# Side-chain changes in a minibinder against an AsnC-family regulator

The target is a bacterial transcriptional regulator of the AsnC family. Its site combines a helical, largely hydrophobic patch with a neighboring β-strand. An 81-residue minibinder rests its first helix on the patch and pairs its first strand with the target's strand.

Target sequence: MDQLDLKLLQDLTEDGRISYAELGRKYGLTRVSIKERIDRLRQEGVIEAFTVTINPEATGKHVSAFFEIDVEPFHLDSVAHALAEKDEVENLYLMTGSSTLHMHALLRDMEDLERFVLDHVYSLKGITRVQTHLILKRYKSRSGGLRL

Starting binder: MSKAYQDFFRLGMKIVRRNAGGIDYAKIVVPADEVLIQLDDSIAYVDKEDKTLDEAAKEEQNMTEEEFNEWLRLAKEIFNQ

The two are predicted to dock like this:
Amino acid sequence: MDQLDLKLLQDLTEDGRISYAELGRKYGLTRVSIKERIDRLRQEGVIEAFTVTINPEATGKHVSAFFEIDVEPFHLDSVAHALAEKDEVENLYLMTGSSTLHMHALLRDMEDLERFVLDHVYSLKGITRVQTHLILKRYKSRSGGLRL
Amino acid sequence: MSKAYQDFFRLGMKIVRRNAGGIDYAKIVVPADEVLIQLDDSIAYVDKEDKTLDEAAKEEQNMTEEEFNEWLRLAKEIFNQ
């Protein structure tokens, strides 16, 4: 990966819809040459996806919750898999030390959060402790790509 | 999780909703050996070894007398499971 590749990645991070023609003009290359580089970066897995960042409020998701979920080691993988399948789950991480999953979820309202927890968290076998944190004030929230 | 766990979470959510305009943060904890509802710096807490709920939490979290008593009843039911 050369310096031009890094510059292309920076431009795409700022505007994922920037045209290959515009990038070609900026760097003195043909549209085809730019496309070949970007296709290679995708093939190599440097660019994982072209996607959008969505404002949750604009889609009716007004409640953000963070969970700390202690799971018996035997059940950890099945619990993690079941949670990861839910559309409400934005992030799910395993934290070491106590077989604790950390989960972020976005829900429509508090009633939706309540149903989500009862139907999709408390229903799972192997959970020994659930801490549900409701985030009622948000200063900054970001989903999506790496910034270079 | 059992009906008592679910009913405790429902009670916690009811208390959170009542206080939502005046708090920035809430936490509900439901395991077999302790239960907790936190609203900002106010903590309502009982564990299996000490089943005493601080009456200050009732006022701090705007619980009704019925809700304060139900809180304790559900905690004891959870610990017996």
């Amino acid at each position: 990966m050369d310096q031009l590749d890094l510059k292309l990645l920076q431009d795409l991070t700022e505007d994922g819809r920037i045209s290959y023609a515009e990038l070609g003009r900026k760097y003195g290359l043909t549209r085809v040459s730019i496309k070949e580089r970007i296709d290679r970066l995708r093939q190599e897995g440097v660019i994982e996806a072209f996607t959008v960042t969505i404002n949750p409020e604009a889609t009716g998701k007004h409640v953000s919750a963070f969970f700390e979920i202690d799971v018996e080691p035997f059940h950890l993988d099945s619990v993690a898999h079941a949670l990861a399948e839910k559309d409400e789950v934005e992030n799910l991480y395993l934290m070491t030390g106590s077989s604790t999953l950390h989960m972020h979820a976005l829900l429509r309202d508090m009633e939706d959060l309540e149903r989500f927890v009862l139907d999709h968290v408390y229903s799972l076998k192997g959970i020994t402790r659930v801490q549900t944190h409701l985030i009622l004030k948000r200063y900054k929230s970001r989903s999506g790509g790496l910034r270079l | 999780m059992s009906k008592a766990y679910q009913d405790f979470f429902r009670l916690g959510m009811k208390i959170v909703r009542r206080n939502a305009g005046g708090i920035d943060y809430a936490k509900i904890v439901v395991p077999a050996d302790e239960v907790l509802i936190q609203l900002d710096d106010s903590i309502a807490y009982v564990d299996k070894e000490d089943k005493t709920l601080d009456e200050a939490a009732k006022e701090e979290q705007n619980m009704t007398e019925e809700e304060f008593n139900e809180w304790l009843r559900l905690a004891k039911e959870i610990f017996n499971q």

All structures here are models, and every effect on binding is computed from them, not measured. Each trial makes one change to the best design so far, called the template.

## The first helix and the paired strand

Trial 1 is Y5S, in the binder's first helix, where Tyr5 only grazes target Tyr122. The calculation favors the change, and Ser5 joins the template. Serine is just as marginal a contact, while binder Asp24 gains a backbone hydrogen bond to target Lys137. Removing the ring may let the binder settle differently, though the local contacts do not explain the gain.

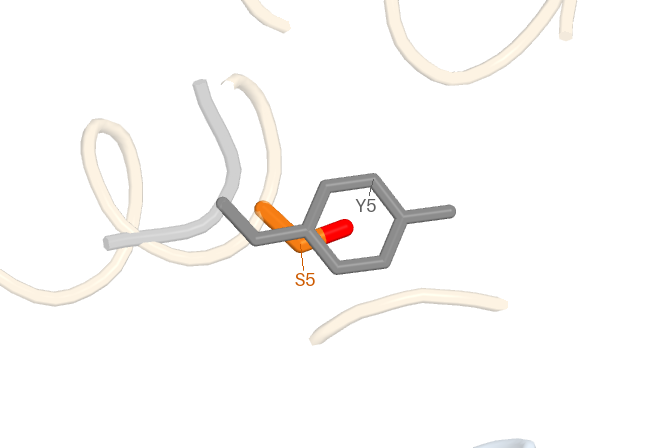
Y5S, with the old side chain gray and the new one orange; target residues, blue in close-ups, are too distant to appear here. The close-ups each come from a single predicted structure, whose polar contacts are dashed; some don't hold up in repeat predictions, and the text doesn't count them.

Trial 2, Y25M, moves to the binder's first strand, where Tyr25 lies against target His133 and hydrogen-bonds to it. Methionine is strongly disfavored, and the model cannot place the binder reliably. A flexible thioether probably replaces neither the flat ring nor its polar hydroxyl.

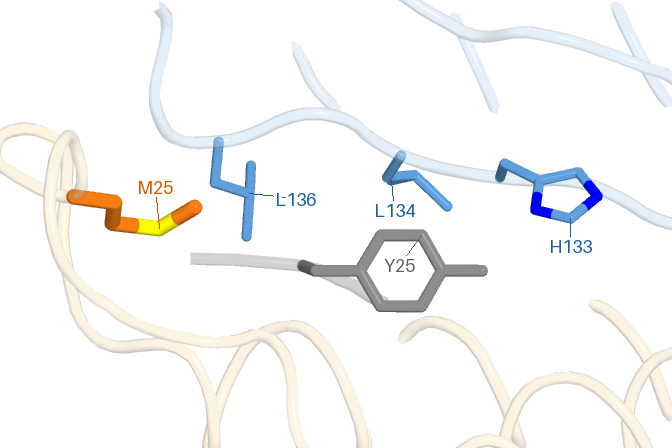
Y25M overlaid on the template's pose, beside target His133, Leu134 and Leu136.

In trial 3, R10V replaces a helix arginine that rests on target Leu118. The calculation comes out heavily against it, with no trustworthy complex. Arginine's long aliphatic stem can serve as a hydrophobic contact, whereas valine may be too short, and its β-branching suits helices poorly.

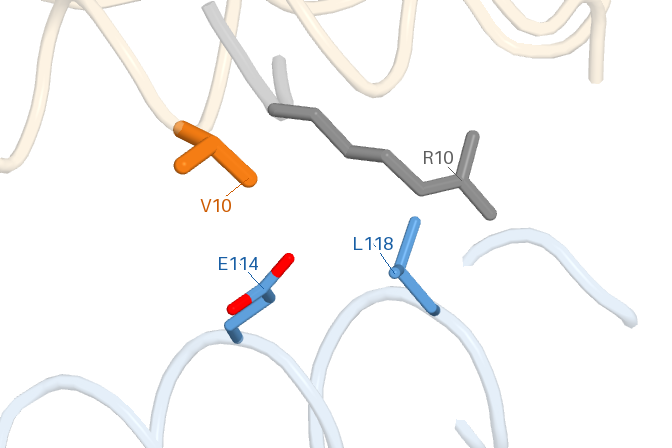
R10V with target Glu114 and Leu118.

Trial 4 is I28V, at a strand residue whose backbone hydrogen-bonds to that of target Thr132. Although only one carbon is removed, the change is strongly disfavored and the binding mode becomes uncertain. Valine could make the same backbone bond, so that contact does not explain the loss.

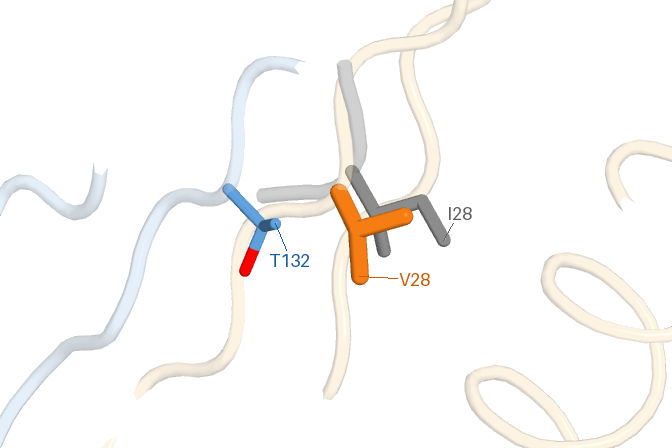
I28V next to target Thr132.

With Y25K, trial 5 swaps the binder's ring on target His133 for a long, charged chain. This variant falls far below the template and has no dependable placement. Lysine can donate hydrogen bonds, but presumably lacks the shape to cover the histidine.

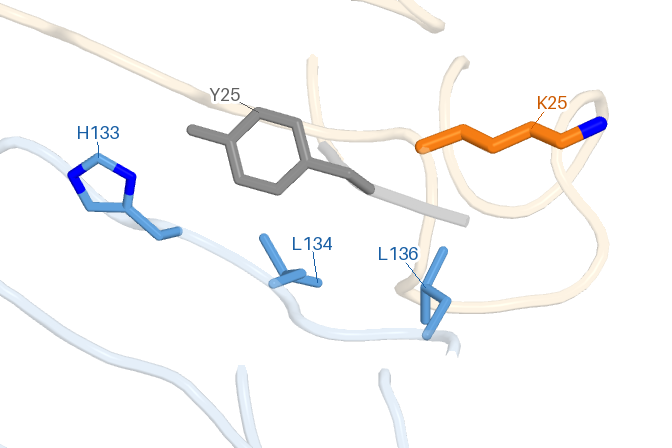
Y25K superimposed on the template's pose, with target His133, Leu134 and Leu136.

Trial 6, I28M, puts an unbranched side chain on the residue paired with target Thr132. The calculation disfavors it by a wide margin, leaving the complex unresolved. Taken with valine, this suggests that isoleucine's exact shape matters, perhaps for seating the strand against the binder's own core.

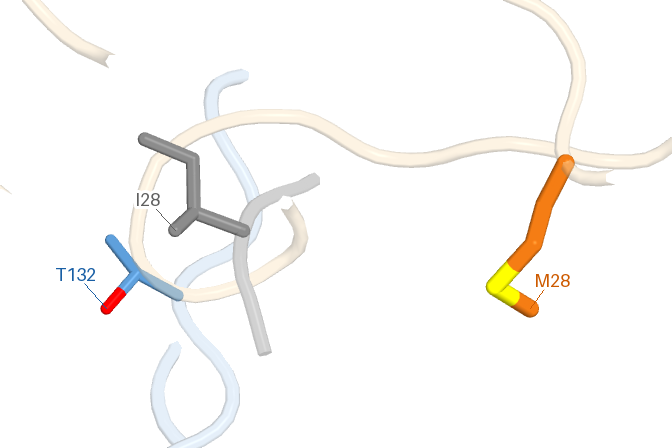
I28M in the template's pose, opposite target Thr132.

One residue along, trial 7 makes V29Y where binder Val29 touches target Gln131. Tyrosine is heavily disfavored, and no convincing arrangement emerges. The ring may be too bulky here, and the change also gives up a compact β-branched residue well suited to strands.

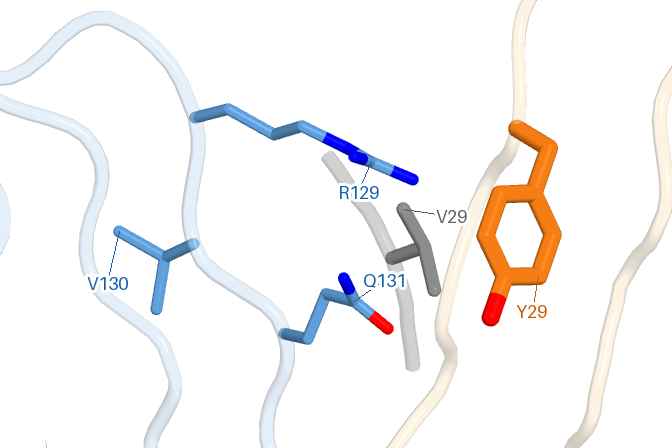
V29Y overlaid on the template's pose, with target Arg129, Val130 and Gln131.

Trial 8, Y25I, offers target His133 a branched hydrocarbon in place of its aromatic partner. The calculation strongly disfavors it and gives no reliable pose. Isoleucine is a good strand former, so strand preference and hydrophobicity seem insufficient at this position.

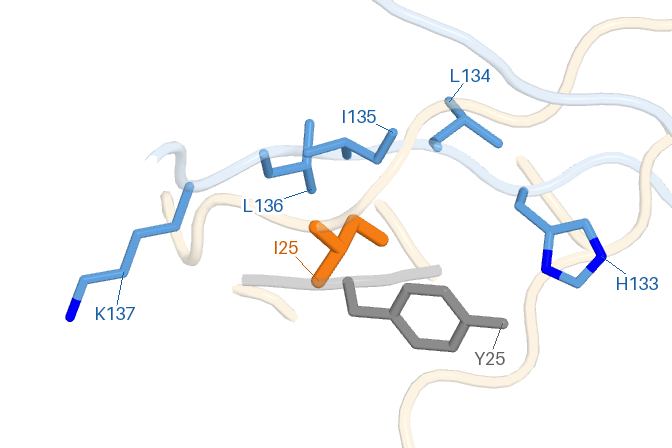
Y25I set in the template's pose, along target His133 through Lys137.

## The N-terminus and the second strand

Trial 9 is M1W. Binder Met1 nestles against target Tyr122 and Ile127 and shares a backbone hydrogen bond with Tyr122. Tryptophan fares far worse in the calculation, and its contacts cannot be assigned with confidence. A rigid indole may not fit where methionine can bend.

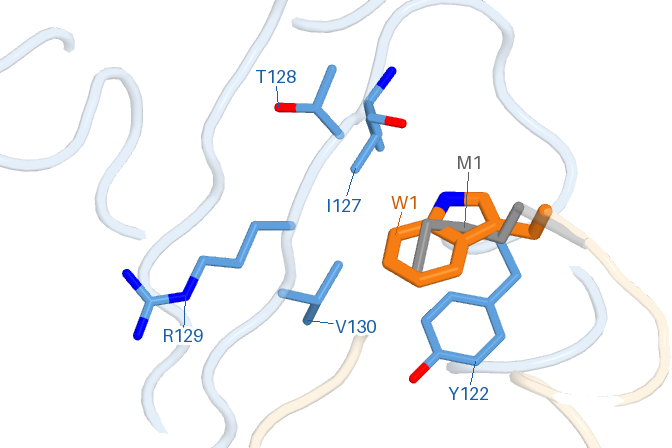
M1W near target Tyr122 and Ile127 through Val130.

In trial 10, E34Q alters the binder's second strand, where Glu34 forms a salt bridge with target Arg129. The change is sharply disfavored, with the binder's position left in doubt. Glutamine is nearly the same size but neutral, which points to the charge as the useful feature.

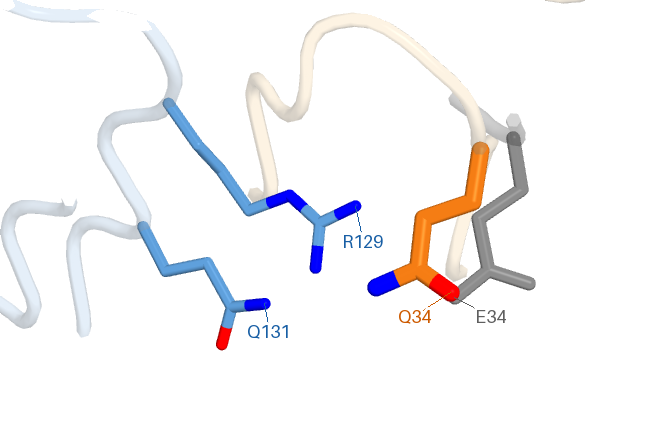
E34Q with target Arg129 and Gln131.

## The hydrophobic patch and the strand beside it

Trial 11 makes F9I in the binder's first helix. Phe9 reaches target Glu114, Val117, Leu118, Tyr122 and Thr132, spanning the helical patch and the strand. Isoleucine is strongly disfavored and yields no credible complex. Being smaller and β-branched, it probably cannot fill that space.

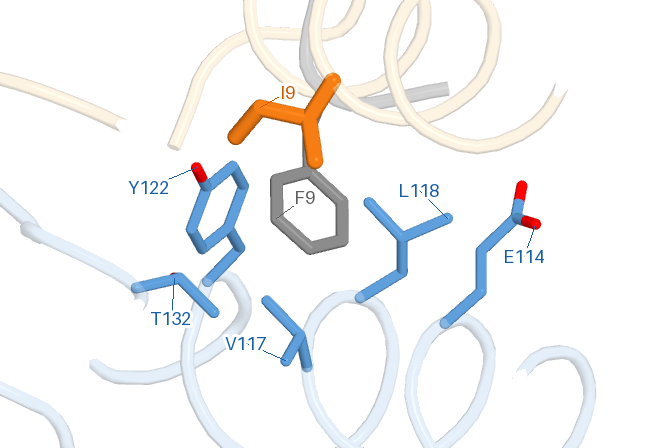
F9I in the template's pose, among target Glu114, Val117, Leu118, Tyr122 and Thr132.

Trial 12, F9L, replaces the same ring, between the target's helix and strand, with leucine. Again the calculation shows a large loss and no secure placement. Leucine is comfortable in helices, so the missing aromatic size and shape are the likelier cause for both variants.

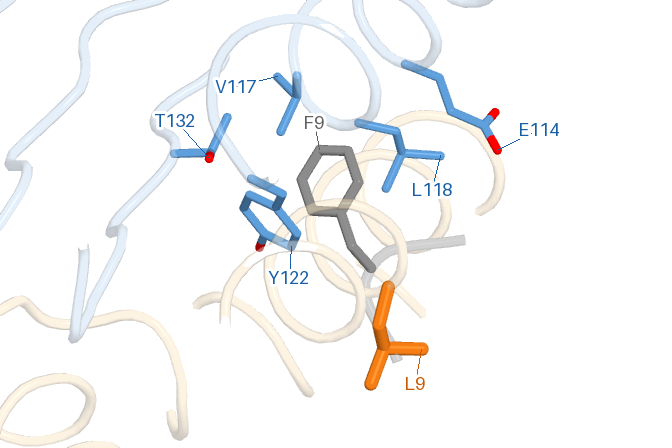
F9L overlaid on the template's pose, with target Glu114, Val117, Leu118, Tyr122 and Thr132.

Y25N, in trial 13, exchanges the tyrosine on target His133 for a small amide. It is heavily disfavored, and the pose is unreliable. Hydrophobic, charged and polar replacements have now all lost, consistent with a need for ring packing, possibly together with the hydrogen bond.

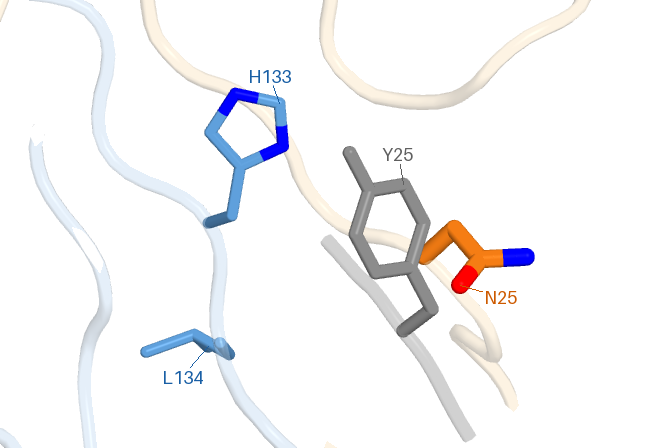
Y25N beside target His133 and Leu134.

Trial 14 is R10T, shortening the binder side chain that lies across target Leu118. The calculation puts it far behind the template, without a well-defined complex. Threonine resembles valine in shape, so short reach and weak helix preference could account for both results.

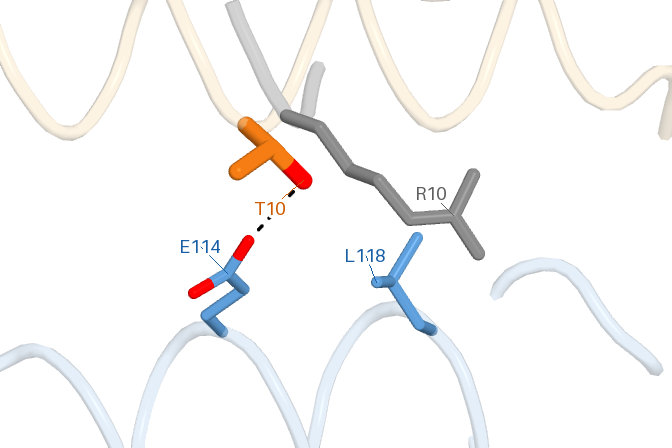
R10T near target Glu114 and Leu118.

Trial 15 makes K27Q on the binder's first strand, where Lys27 leans on target His133. The calculation disfavors it. Gln27 keeps the histidine contact and adds a hydrogen bond to target Gln131, while binder Pro31 comes into closer contact with target Arg129. These additions do not explain the loss, though lysine's charge or length may matter. A longer list of contacts need not mean better predicted binding.

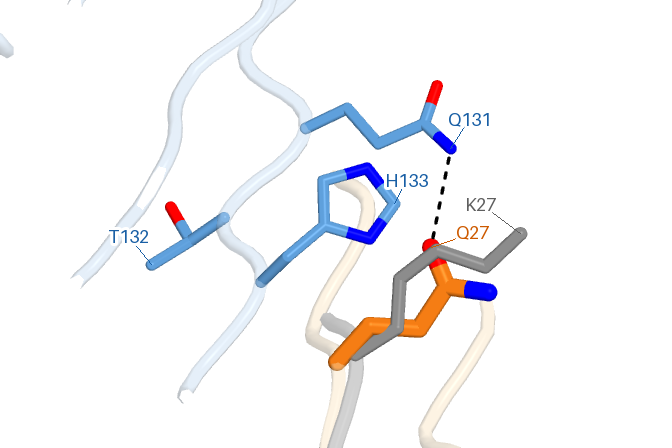
K27Q with target Gln131, Thr132 and His133.

## Around target Met110

In trial 16, R17L changes a helix residue that both covers target Met110 and forms a salt bridge with target Glu114. Leucine is strongly disfavored, and the model finds no dependable fit. It could plausibly touch the methionine but cannot pair with the glutamate.

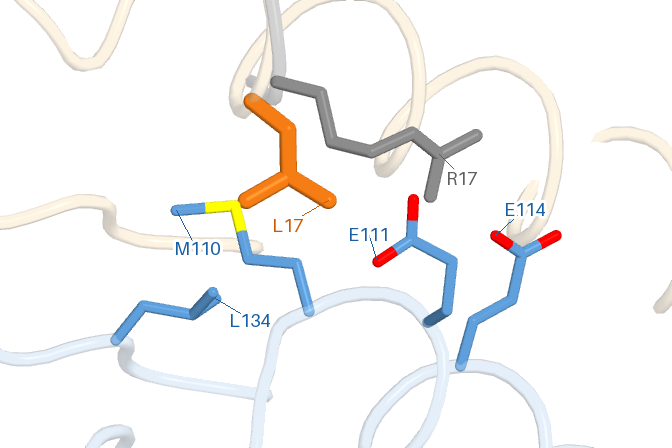
R17L in the template's pose, with target Met110, Glu111, Glu114 and Leu134.

Trial 17, R17Y, replaces that arginine, the partner of target Met110 and Glu114, with a ring bearing a hydroxyl. The calculation disfavors this heavily too, leaving the interface uncertain. Both replacements remove the positive charge, so the salt bridge is probably important.

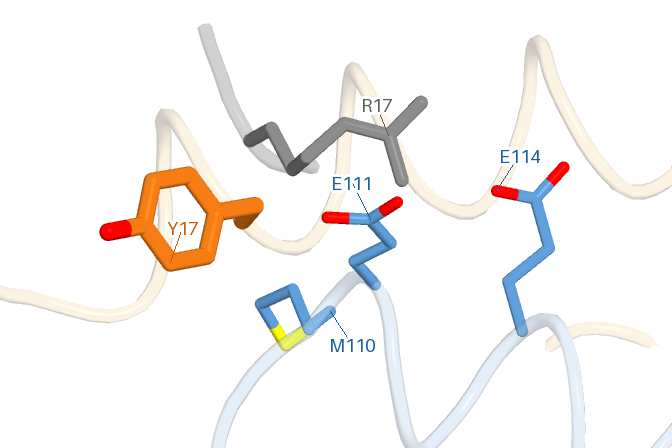
R17Y facing target Met110, Glu111 and Glu114.

## Along the strand pairing

Trial 18 is A26Y. Binder Ala26 sits against target Leu134, and their backbones are hydrogen-bonded. Tyrosine is disfavored by a large margin, with no trustworthy pose. A ring in place of a methyl group likely crowds the interface and holds the strands apart.

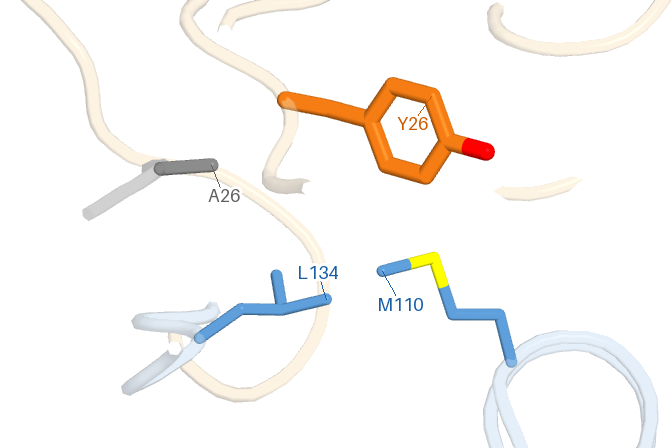
A26Y superimposed on the template's pose, with target Met110 and Leu134.

Trial 19 makes P31G at the end of the binder's first strand, where the template's Pro31 only brushes target Thr128 and Arg129. The calculation strongly favors it, and Gly31 enters the template. Glycine is also in only faint contact with those residues, but binder Val30 now packs against target Tyr122. Proline restricts the backbone and lacks an amide hydrogen, so removing it may let the strand end relax toward the target.

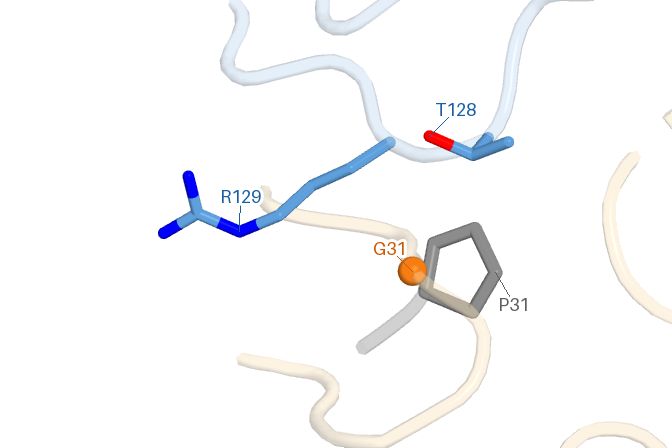
P31G beside target Thr128 and Arg129.

## The whole interface

The best design overall carries Y5S and P31G. The calculation favors it far above the start, and its interface is predicted with confidence.

Final binder: MSKASQDFFRLGMKIVRRNAGGIDYAKIVVGADEVLIQLDDSIAYVDKEDKTLDEAAKEEQNMTEEEFNEWLRLAKEIFNQ

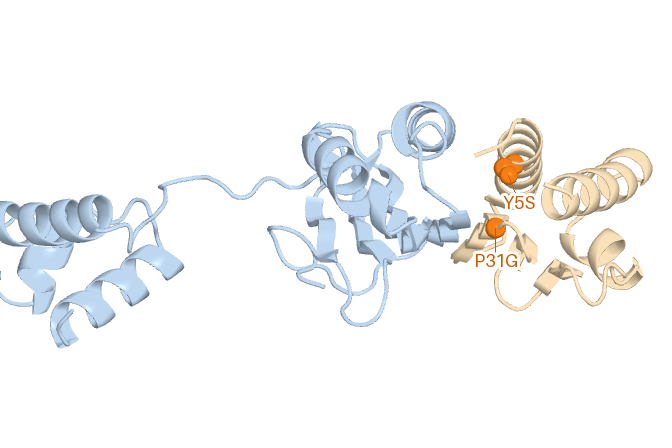
The final complex, with the target pale blue, the binder pale orange and the changes Y5S and P31G as orange spheres.

On the binder's helix, the predictions favor aromatic Phe9 in the hydrophobic patch, the long stem of Arg10 over target Leu118, and positive Arg17 beside target Glu114. Binder Met13 also makes broad hydrophobic contact, although no trial varies it. At the N-terminus, flexible methionine is preferred to tryptophan.

On the binder's strands, they favor backbone pairing through small Ala26, Ile28 with its particular shape, and Val30. Binder Tyr25 and Lys27 are the preferred partners for target His133, compact Val29 for target Gln131, and acidic Glu34 for target Arg129.

The predictions argue against removing the rings at binder positions 9 and 25, neutralizing either salt bridge, or putting large aromatics at 1, 26 or 29. Even conservative swaps can be costly at established contacts. At positions 5 and 31, which hardly meet the target, they favor a small serine over tyrosine and a flexible glycine over proline.